# Antibody mutations against a Spiroplasma acyl carrier protein

The target is an acyl carrier protein from an unclassified Spiroplasma, and the binder is an antibody Fv.

Target sequence: MNILKELKTLIDTENIRVRVKNITPTTKFAESGIDSLDLVNLAMAIESKHGITIDDATLLSLKEKSVQDFIDVIEKQVAAKNK

Starting Fv: VH: EVQLLESGGGLVQPGGSLRLSCAASGFTFSKSFMNWVRQAPGKGLEWVSSIRPDGSKTYYADSLKGRFTISRDNSKNTLYLQMNSLRAEDTAVYYCARGIPKRFDIWGQGTLVTVSS VL: QSVLTQPPSASGTPGQRVTISCTGTSSDVGGLSYVSWYQQLPGTAPKLLIYGRGNRASGVPNRFSGSKSGTSASLAISGLRSEDFADYYCGTLDISRLQAVFGGGTRLEIK

A model of the two together, with the target as the first chain:
């Protein structure tokens, strides 16, 4: 499972505008150029891919988080689903 | 082939209740956001409710005032809408739709709910 | 509070190009993103036409396109055909409430 790769793939296939050369785990979403609506839509697409739910507070605050923070949330939810 | 099939519509008196069902096939239901959208006769589309893939979060239009409950049974690939305290203004075709809020990509053909005395 | 505003009607003749607008009235509808577009033929369920940043849904011909200018989005239909007579809806996410919202719809008449 490579959440970073999934995120990059979705950015490409959804035609999402990005203002940085590379998305890395240290990238902060606020600095990426991805707008809040696109970011929530990306997160929801990842939710659907894995059959998980990210809580609303986390979704609404994603712009203030790093890519690694997002990856950590997804991996935690996938692990909890798979027990 | 991907399909959604609504059922449970019919004629009901004001103040009554109905439970709508939507049977899903041809895709992994447990990974999909699911939604109800309604359309009153001669009117536009109105989003009613959404539910996350695992059922842990639900969302409702403010106009419903707590009268409707969306739910899902992922073991049966079925989406539900429990409608209580029905009013004439709830008369509509109710559509089951798959997808996240900006991408309702599969729709059922709808089931008609008529609220009339 | 989120509202998507569409003209109630539009018209064109076969072969022409028509545009249908969808205007957000609140920053909560996401300003810079495209909206989704749905077609509803008479007596049928809605069908997704356009999503994301102008992506066409599977099987949708390239004469349908989506665009955006500021808080206003447009669906363009070129090479109009009689079968394009339908109601057209824009849709988006009200980000502050994480709820879907539709525009009021535009009836396209083919003269």
């Amino acid at each position: 499972m490579n959440i970073l790769k999934e995120l990059k793939t979705l950015i490409d296939t959804e035609n999402i505008r990005v203002r940085v050369k590379n998305i890395t785990p240290t990238t902060k979403f606020a600095e990426s150029g991805i707008d809040s609506l696109d970011l929530v839509n990306l997160a929801m697409a990842i939710e659907s891919k894995h059959g998980i739910t990210i809580d609303d507070a986390t979704l609404l605050s994603l712009k203030e988080k790093s890519v690694q923070d997002f990856i950590d949330v997804i991996e935690k939810q996938v692990a909890a689903k798979n027990k | 082939e991907v399909q959604l099939l609504e059922s449970g519509g019919g004629l009901v008196q004001p103040g009554g209740s109905l439970r709508l069902s939507c049977a899903a096939s041809g895709f992994t239901f447990s990974k999909s956001f699911m939604n109800w959208v309604r359309q009153a006769p001669g009117k536009g589309l109105e989003w009613v409710s959404s539910i996350r893939p695992d059922g842990s979060k639900t969302y409702y239009a403010d106009s419903l005032k707590g009268r409707f409950t969306i739910s899902r049974d992922n073991s049966k690939n079925t989406l539900y809408l429990q409608m209580n305290s029905l009013r004439a203004e709830d008369t509509a075709v109710y559509y089951c739709a798959r997808g996240i809020p900006k991408r309702f990509d599969i729709w059922g053909q709808g089931t008609l709910v008529t609220v009339s005395s | 509070q989120s509202v998507l505003t569409q003209p109630p009607s539009a018209s064109g003749t076969p072969g022409q190009r028509v545009t249908i607008s969808c205007t957000g009235t609140s920053s909560d509808v996401g300003g810079l993103s495209y909206v989704s577009w749905y077609q509803q033929l008479p007596g049928t369920a809605p069908k997704l036409l356009i999503y994301g940043r102008g992506n066409r849904a599977s099987g949708v011909p390239n004469r349908f396109s989506g665009s955006k200018s500021g808080t206003s989005a447009s669906l363009a239909i070129s090479g109009l055909r009689s079968e394009d007579f339908a109601d057209y809806y824009c849709g988006t996410l009200d980000i502050s409430r994480l709820q879907a919202v539709f525009g009021g719809g535009t009836r396209l008449e083919i003269k």

The site centers on a helical face running from Ser36 to Lys49, flanked by the helix and loop segments Thr13–Arg17 and Gly51–Leu60. Antibody residues are marked HC (heavy chain) or LC (light chain) and numbered sequentially along each chain; unmarked residues belong to the target.

All structures and binding changes here come from computation, not from experiment. Each variant is built on and compared with the reference, the best design up to that point.

## LC serine 33 to alanine and LC arginine 53 to asparagine

LC Ser33 hydrogen-bonds to Asp35 and touches Leu37. LC Arg53 forms salt bridges with Asp35 and Asp38, contacts Asn15 and lies near the like-charged Arg17. The predicted binding outlook for the pair is strongly negative, with no reliable placement of the antibody. Removing two partners of Asp35 at once may be responsible.

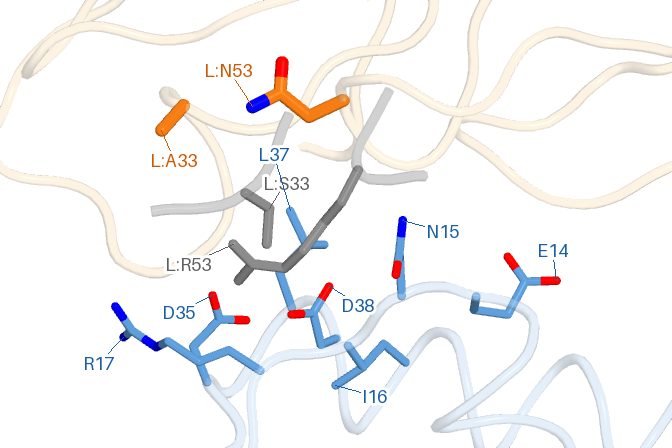
LC Ser33Ala and Arg53Asn are overlaid on the reference pose near Asp35 and Asp38, with old side chains gray, new ones orange and target residues blue. Throughout, dashed lines are the polar contacts of just the one model drawn; the text counts only contacts that most of the models share.

## LC asparagine 55 to histidine

LC Asn55 hydrogen-bonds to the Thr13 backbone. Predicted binding deteriorates after this mutation. Histidine keeps that bond, adds another to the Glu14 backbone and rests against Glu14, so the contacts do not explain the decline.

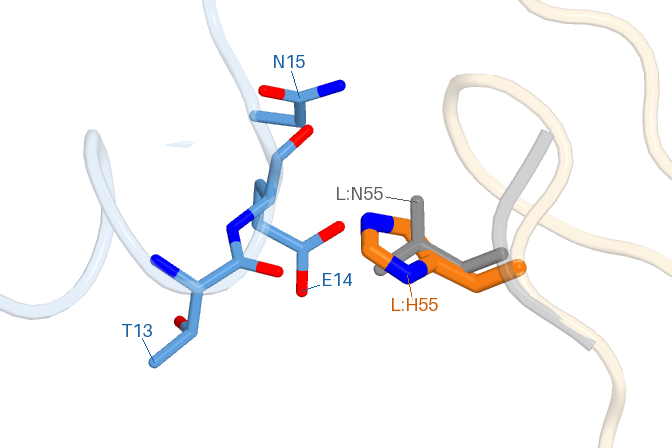
LC Asn55His is shown with Thr13, Glu14 and Asn15.

## LC leucine 93 to phenylalanine

LC Leu93 sits against Leu37 and Val40. From what the model says, phenylalanine likely leaves binding about the same. The ring keeps Leu37 and trades Val40 for Met44, apparently an even hydrophobic exchange. The leucine stays.

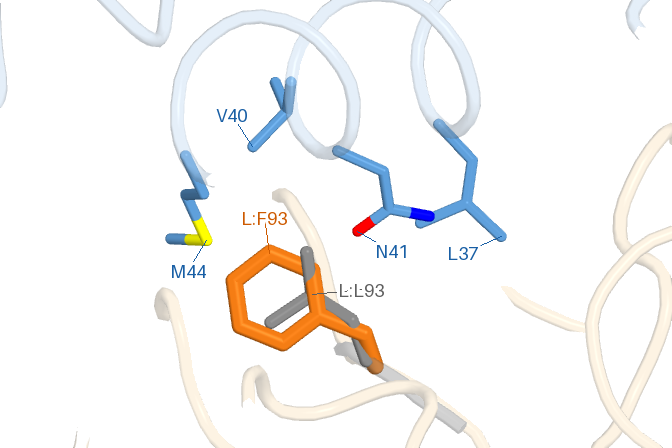
LC Leu93Phe is shown with Leu37, Val40 and Met44.

## HC arginine 52 to tyrosine

HC Arg52, in CDR-H2, forms salt bridges with Glu47 and Asp56, hydrogen-bonds to the Ile54 backbone and touches Thr53. The tyrosine form is predicted to perform far worse than the reference, and yields no dependable complex. A neutral ring presumably cannot replace a guanidinium group linking two carboxylates.

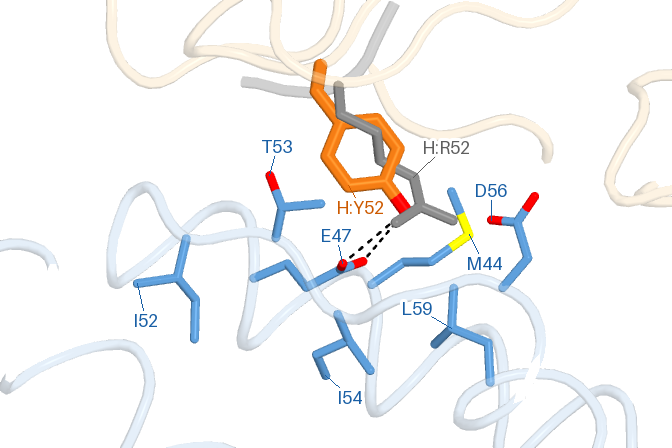
HC Arg52Tyr is shown with Glu47, Ile54 and Asp56.

## HC isoleucine 100 to arginine and LC isoleucine 95 to leucine

HC Ile100, in CDR-H3, contacts Met44, while LC Ile95, in CDR-L3, covers Ser36, Leu37 and Val40. The computed outcome is an improvement, and both mutations enter the reference.

HC Arg100 keeps Met44 and adds contact with Ala45, a salt bridge to Glu14 and a hydrogen bond to Asn41. LC Leu95 has the same partners as before. Arginine plausibly suits this spot because its aliphatic stem can lie on methionine while its tip reaches polar groups, but neither mutation is tested alone.

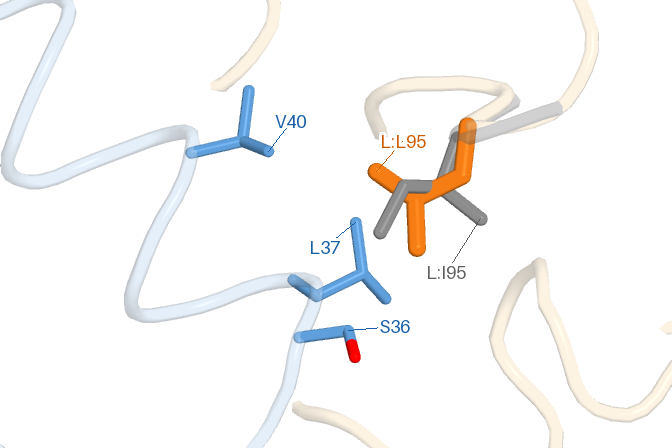
LC Ile95Leu is shown with Ser36, Leu37 and Val40.

## LC leucine 32 to tyrosine and LC arginine 53 to tryptophan

LC Leu32 only grazes Asp35. LC Arg53 pairs with Asp35 and Asp38 and now touches both Asn15 and Ile16. The thing to know about this combination is that it weakens the modelled interaction. The tyrosine remains peripheral. Tryptophan keeps Asn15 and Ile16 and hydrogen-bonds to Asp38, but both salt bridges are gone, which is the likelier cost.

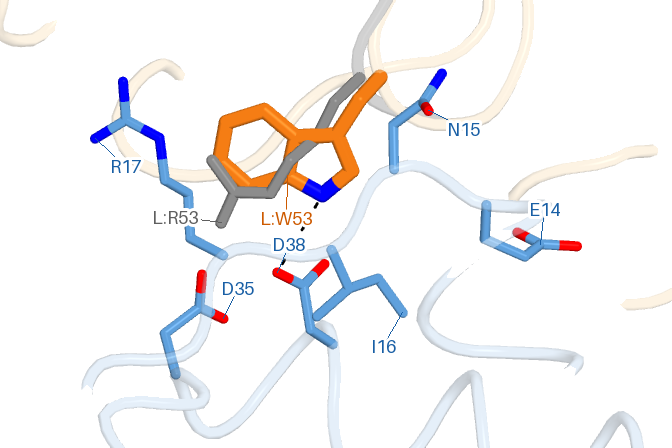
LC Arg53Trp is shown with Asn15, Ile16, Asp35 and Asp38.

## LC leucine 95 to histidine

LC Leu95 lies over Ser36, Leu37 and Val40. With histidine, the predicted outlook is sharply negative, and the binding mode becomes uncertain. A polar imidazole is probably a poor match for this largely aliphatic patch.

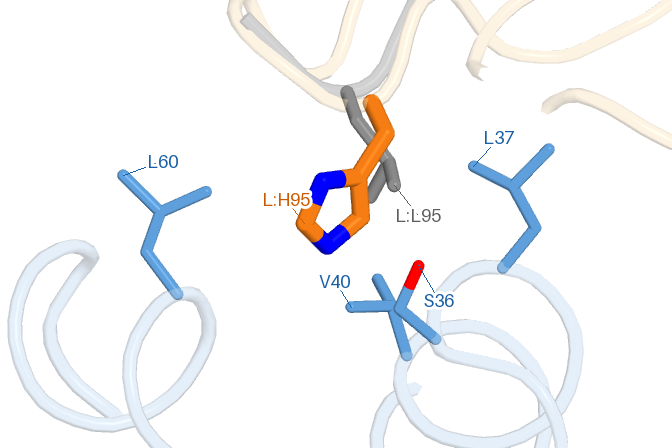
LC Leu95His is shown with Ser36, Leu37 and Val40.

## LC leucine 95 to tyrosine

The same leucine, on the same patch, becomes tyrosine. Computed binding deteriorates, though less than with histidine. Tyrosine retains the old partners and reaches Leu60, hydrogen-bonding to its backbone. Since the extra reach brings no benefit, a compact aliphatic shape may matter more here.

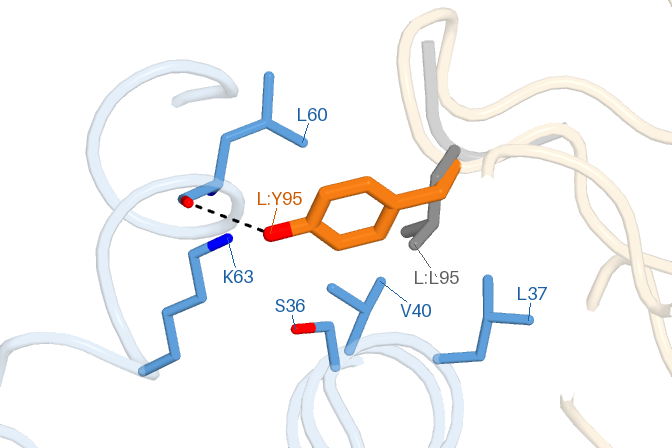
LC Leu95Tyr is shown with Ser36, Leu37, Val40 and Leu60.

## HC lysine 31 to glutamine and HC arginine 52 to asparagine

HC Lys31 hydrogen-bonds through its backbone to Ser48 and also bonds to the Lys49 backbone. HC Arg52 links Glu47, Ile54 and Asp56. The model suggests that these mutations greatly diminish binding, and it cannot settle on a pose. Losing the arginine could suffice, given the earlier tyrosine result there, but the glutamine may contribute.

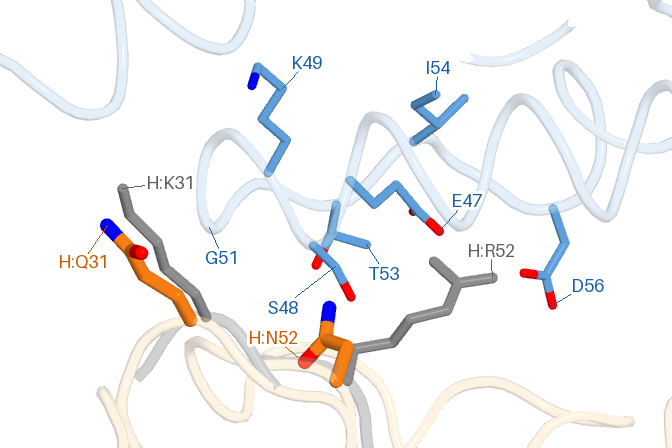
HC Lys31Gln and Arg52Asn are overlaid on the reference pose near Glu47, Ser48, Lys49 and Asp56.

## LC arginine 53 to lysine

LC Arg53 engages Asp35 and Asp38 beside Asn15 and Ile16. The lysine form is expected to perform worse than the reference. It touches only Asn15 and makes neither salt bridge. Positive charge alone seems insufficient: spanning both aspartates probably takes arginine's reach and broad, planar tip.

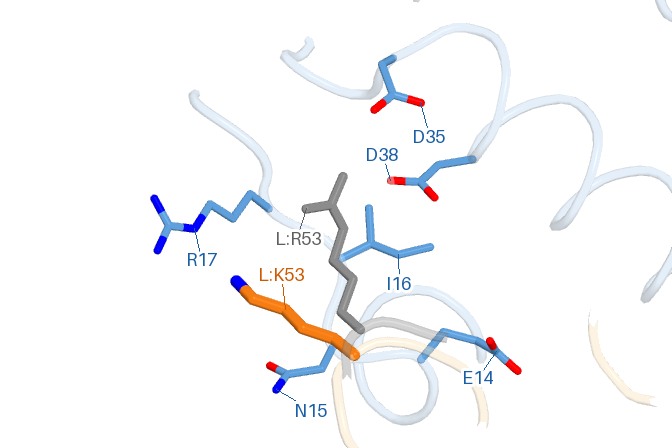
LC Arg53Lys is shown with Asn15, Asp35 and Asp38.

## HC proline 101 to methionine

HC Pro101 rests on Met44. The predicted outcome is a steep decline, leaving no trustworthy model of the complex. Proline may hold CDR-H3 in shape, or methionine may simply be too long for the space.

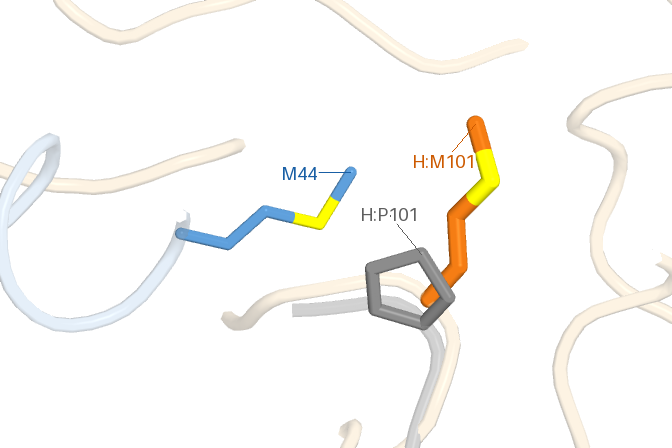
HC Pro101Met is overlaid on the reference pose beside Met44.

## HC phenylalanine 33 to leucine and LC asparagine 55 to phenylalanine

HC Phe33 lies against Met44 and Glu47, and LC Asn55 hydrogen-bonds to Asn15 and the Thr13 backbone. Together, the mutations severely weaken the predicted interaction, and no credible pose emerges. Either the smaller hydrophobe over Met44 or the loss of the amide's hydrogen bonds could be responsible.

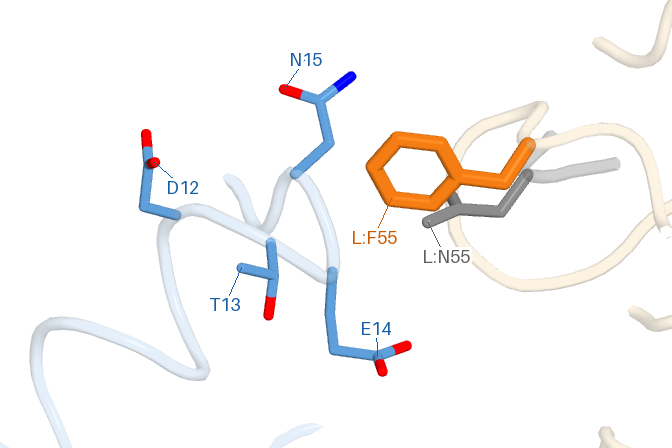
LC Asn55Phe is shown with Thr13, Glu14 and Asn15.

## LC leucine 93 to phenylalanine and LC leucine 95 to phenylalanine

Both leucines contact Leu37 and Val40, and LC Leu95 also meets Ser36. The computed outlook is very poor, without a convincing docked arrangement. LC Phe93 alone was neutral in the starting design, so suspicion falls on another ring at LC position 95, or on crowding between the two.

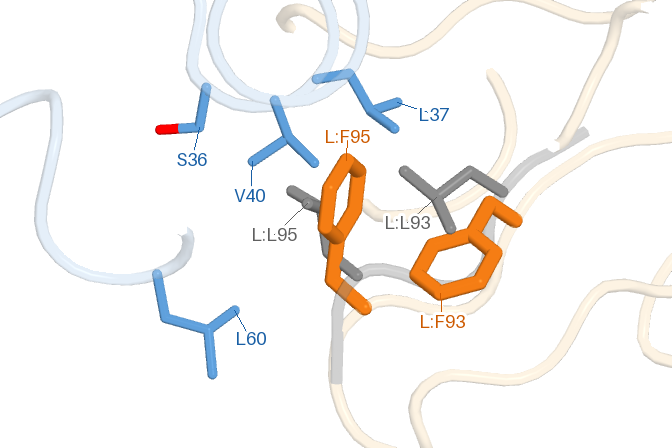
LC Leu93Phe and Leu95Phe are overlaid on the reference pose near Ser36, Leu37 and Val40.

## HC lysine 31 to isoleucine and LC leucine 98 to proline

HC Lys31 bonds to Ser48 and Lys49, while LC Leu98 leans on Asp56 and Leu60. Predicted binding deteriorates drastically, and the antibody's position becomes unreliable. Isoleucine has no side-chain hydrogen-bond donor, and proline could distort CDR-L3; their effects cannot be separated.

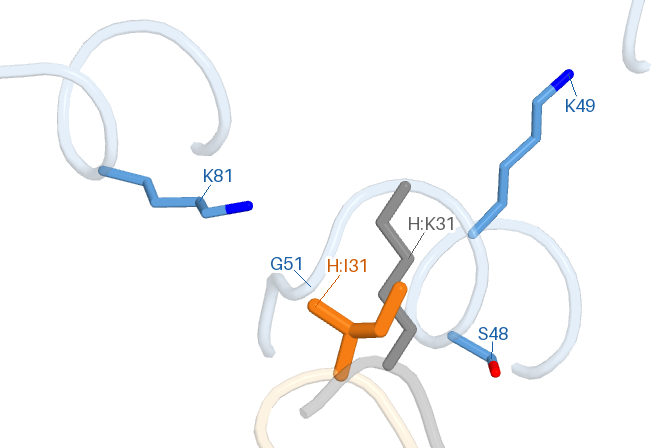
HC Lys31Ile is shown with Ser48, Lys49 and Gly51.

## HC aspartate 54 to glutamate and HC lysine 57 to arginine

HC Asp54 hydrogen-bonds to Thr53, and HC Lys57 forms a salt bridge with Asp56. According to the model, this pair likely diminishes binding. Both interactions survive, and the glutamate adds contacts with Gly51 and Ile52 and a salt bridge to Lys81. The contacts offer no clear reason for the loss.

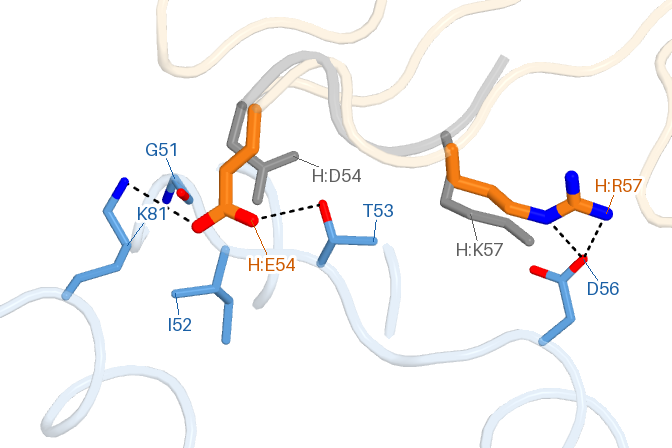
HC Asp54Glu and Lys57Arg are shown with Thr53, Asp56 and Lys81.

## HC lysine 102 to serine

HC Lys102, in CDR-H3, makes only glancing contact with Asn41. The serine form is predicted to perform better than the reference and is kept. Serine hydrogen-bonds to Asn41, and LC Tyr34 now settles against Leu37 and Asn41, while HC Arg100 loses Ala45 and LC Ser33 loses Leu37. The short side chain may both place its hydroxyl well and make room for the tyrosine.

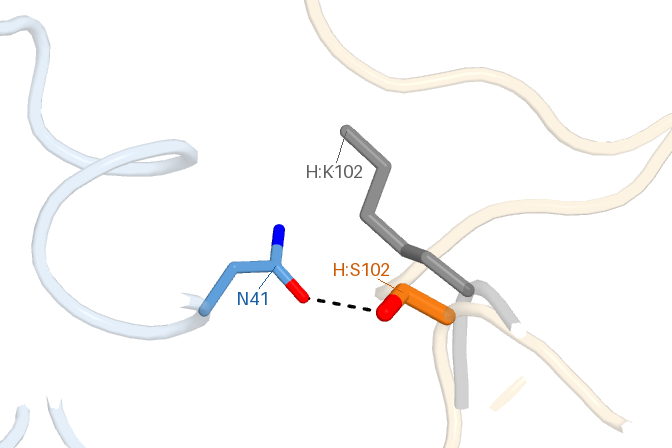
HC Lys102Ser is shown with Asn41.

## The resulting design

The best design carries HC isoleucine 100 to arginine, HC lysine 102 to serine and LC isoleucine 95 to leucine. Its predicted binding is far better than that of the starting Fv, and its interface is modelled with confidence.

Final Fv: VH: EVQLLESGGGLVQPGGSLRLSCAASGFTFSKSFMNWVRQAPGKGLEWVSSIRPDGSKTYYADSLKGRFTISRDNSKNTLYLQMNSLRAEDTAVYYCARGRPSRFDIWGQGTLVTVSS VL: QSVLTQPPSASGTPGQRVTISCTGTSSDVGGLSYVSWYQQLPGTAPKLLIYGRGNRASGVPNRFSGSKSGTSASLAISGLRSEDFADYYCGTLDLSRLQAVFGGGTRLEIK

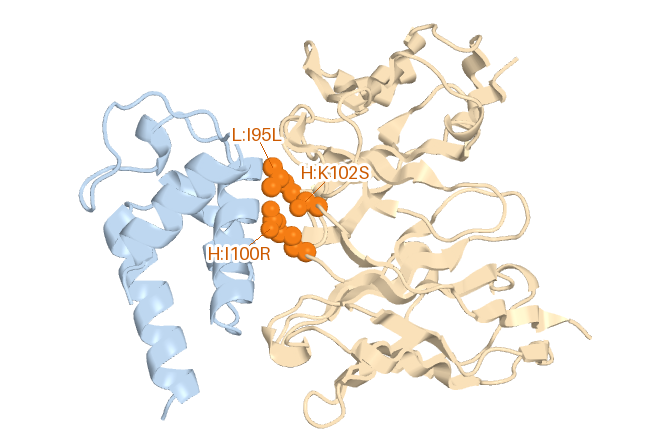
The final complex is shown with the target pale blue, the antibody pale orange and the mutated side chains as orange spheres.

## What this target wants

The predictions favor a hydrophobic center flanked by positive charges. Arginine is preferred at HC 52, between Glu47 and Asp56, and at LC 53, facing Asp35 and Asp38. In the best design, HC Arg100 also joins HC Arg103 at Glu14.

In the center, Leu37 and Val40 are well served by leucine at LC 95 and leucine at LC 93, where phenylalanine alone is tolerated. HC Phe33 and HC Pro101 cover Met44, and a small polar residue at HC 102 suits Asn41. Around the rim, the predictions support keeping the hydrogen bonds of HC Lys31, HC Asp54, LC Ser33 and LC Asn55, although only the last is tested alone.

They disfavor replacing HC Arg52, LC Arg53 or HC Pro101, putting an aromatic ring at LC 95, and enlarging side chains merely to add contacts.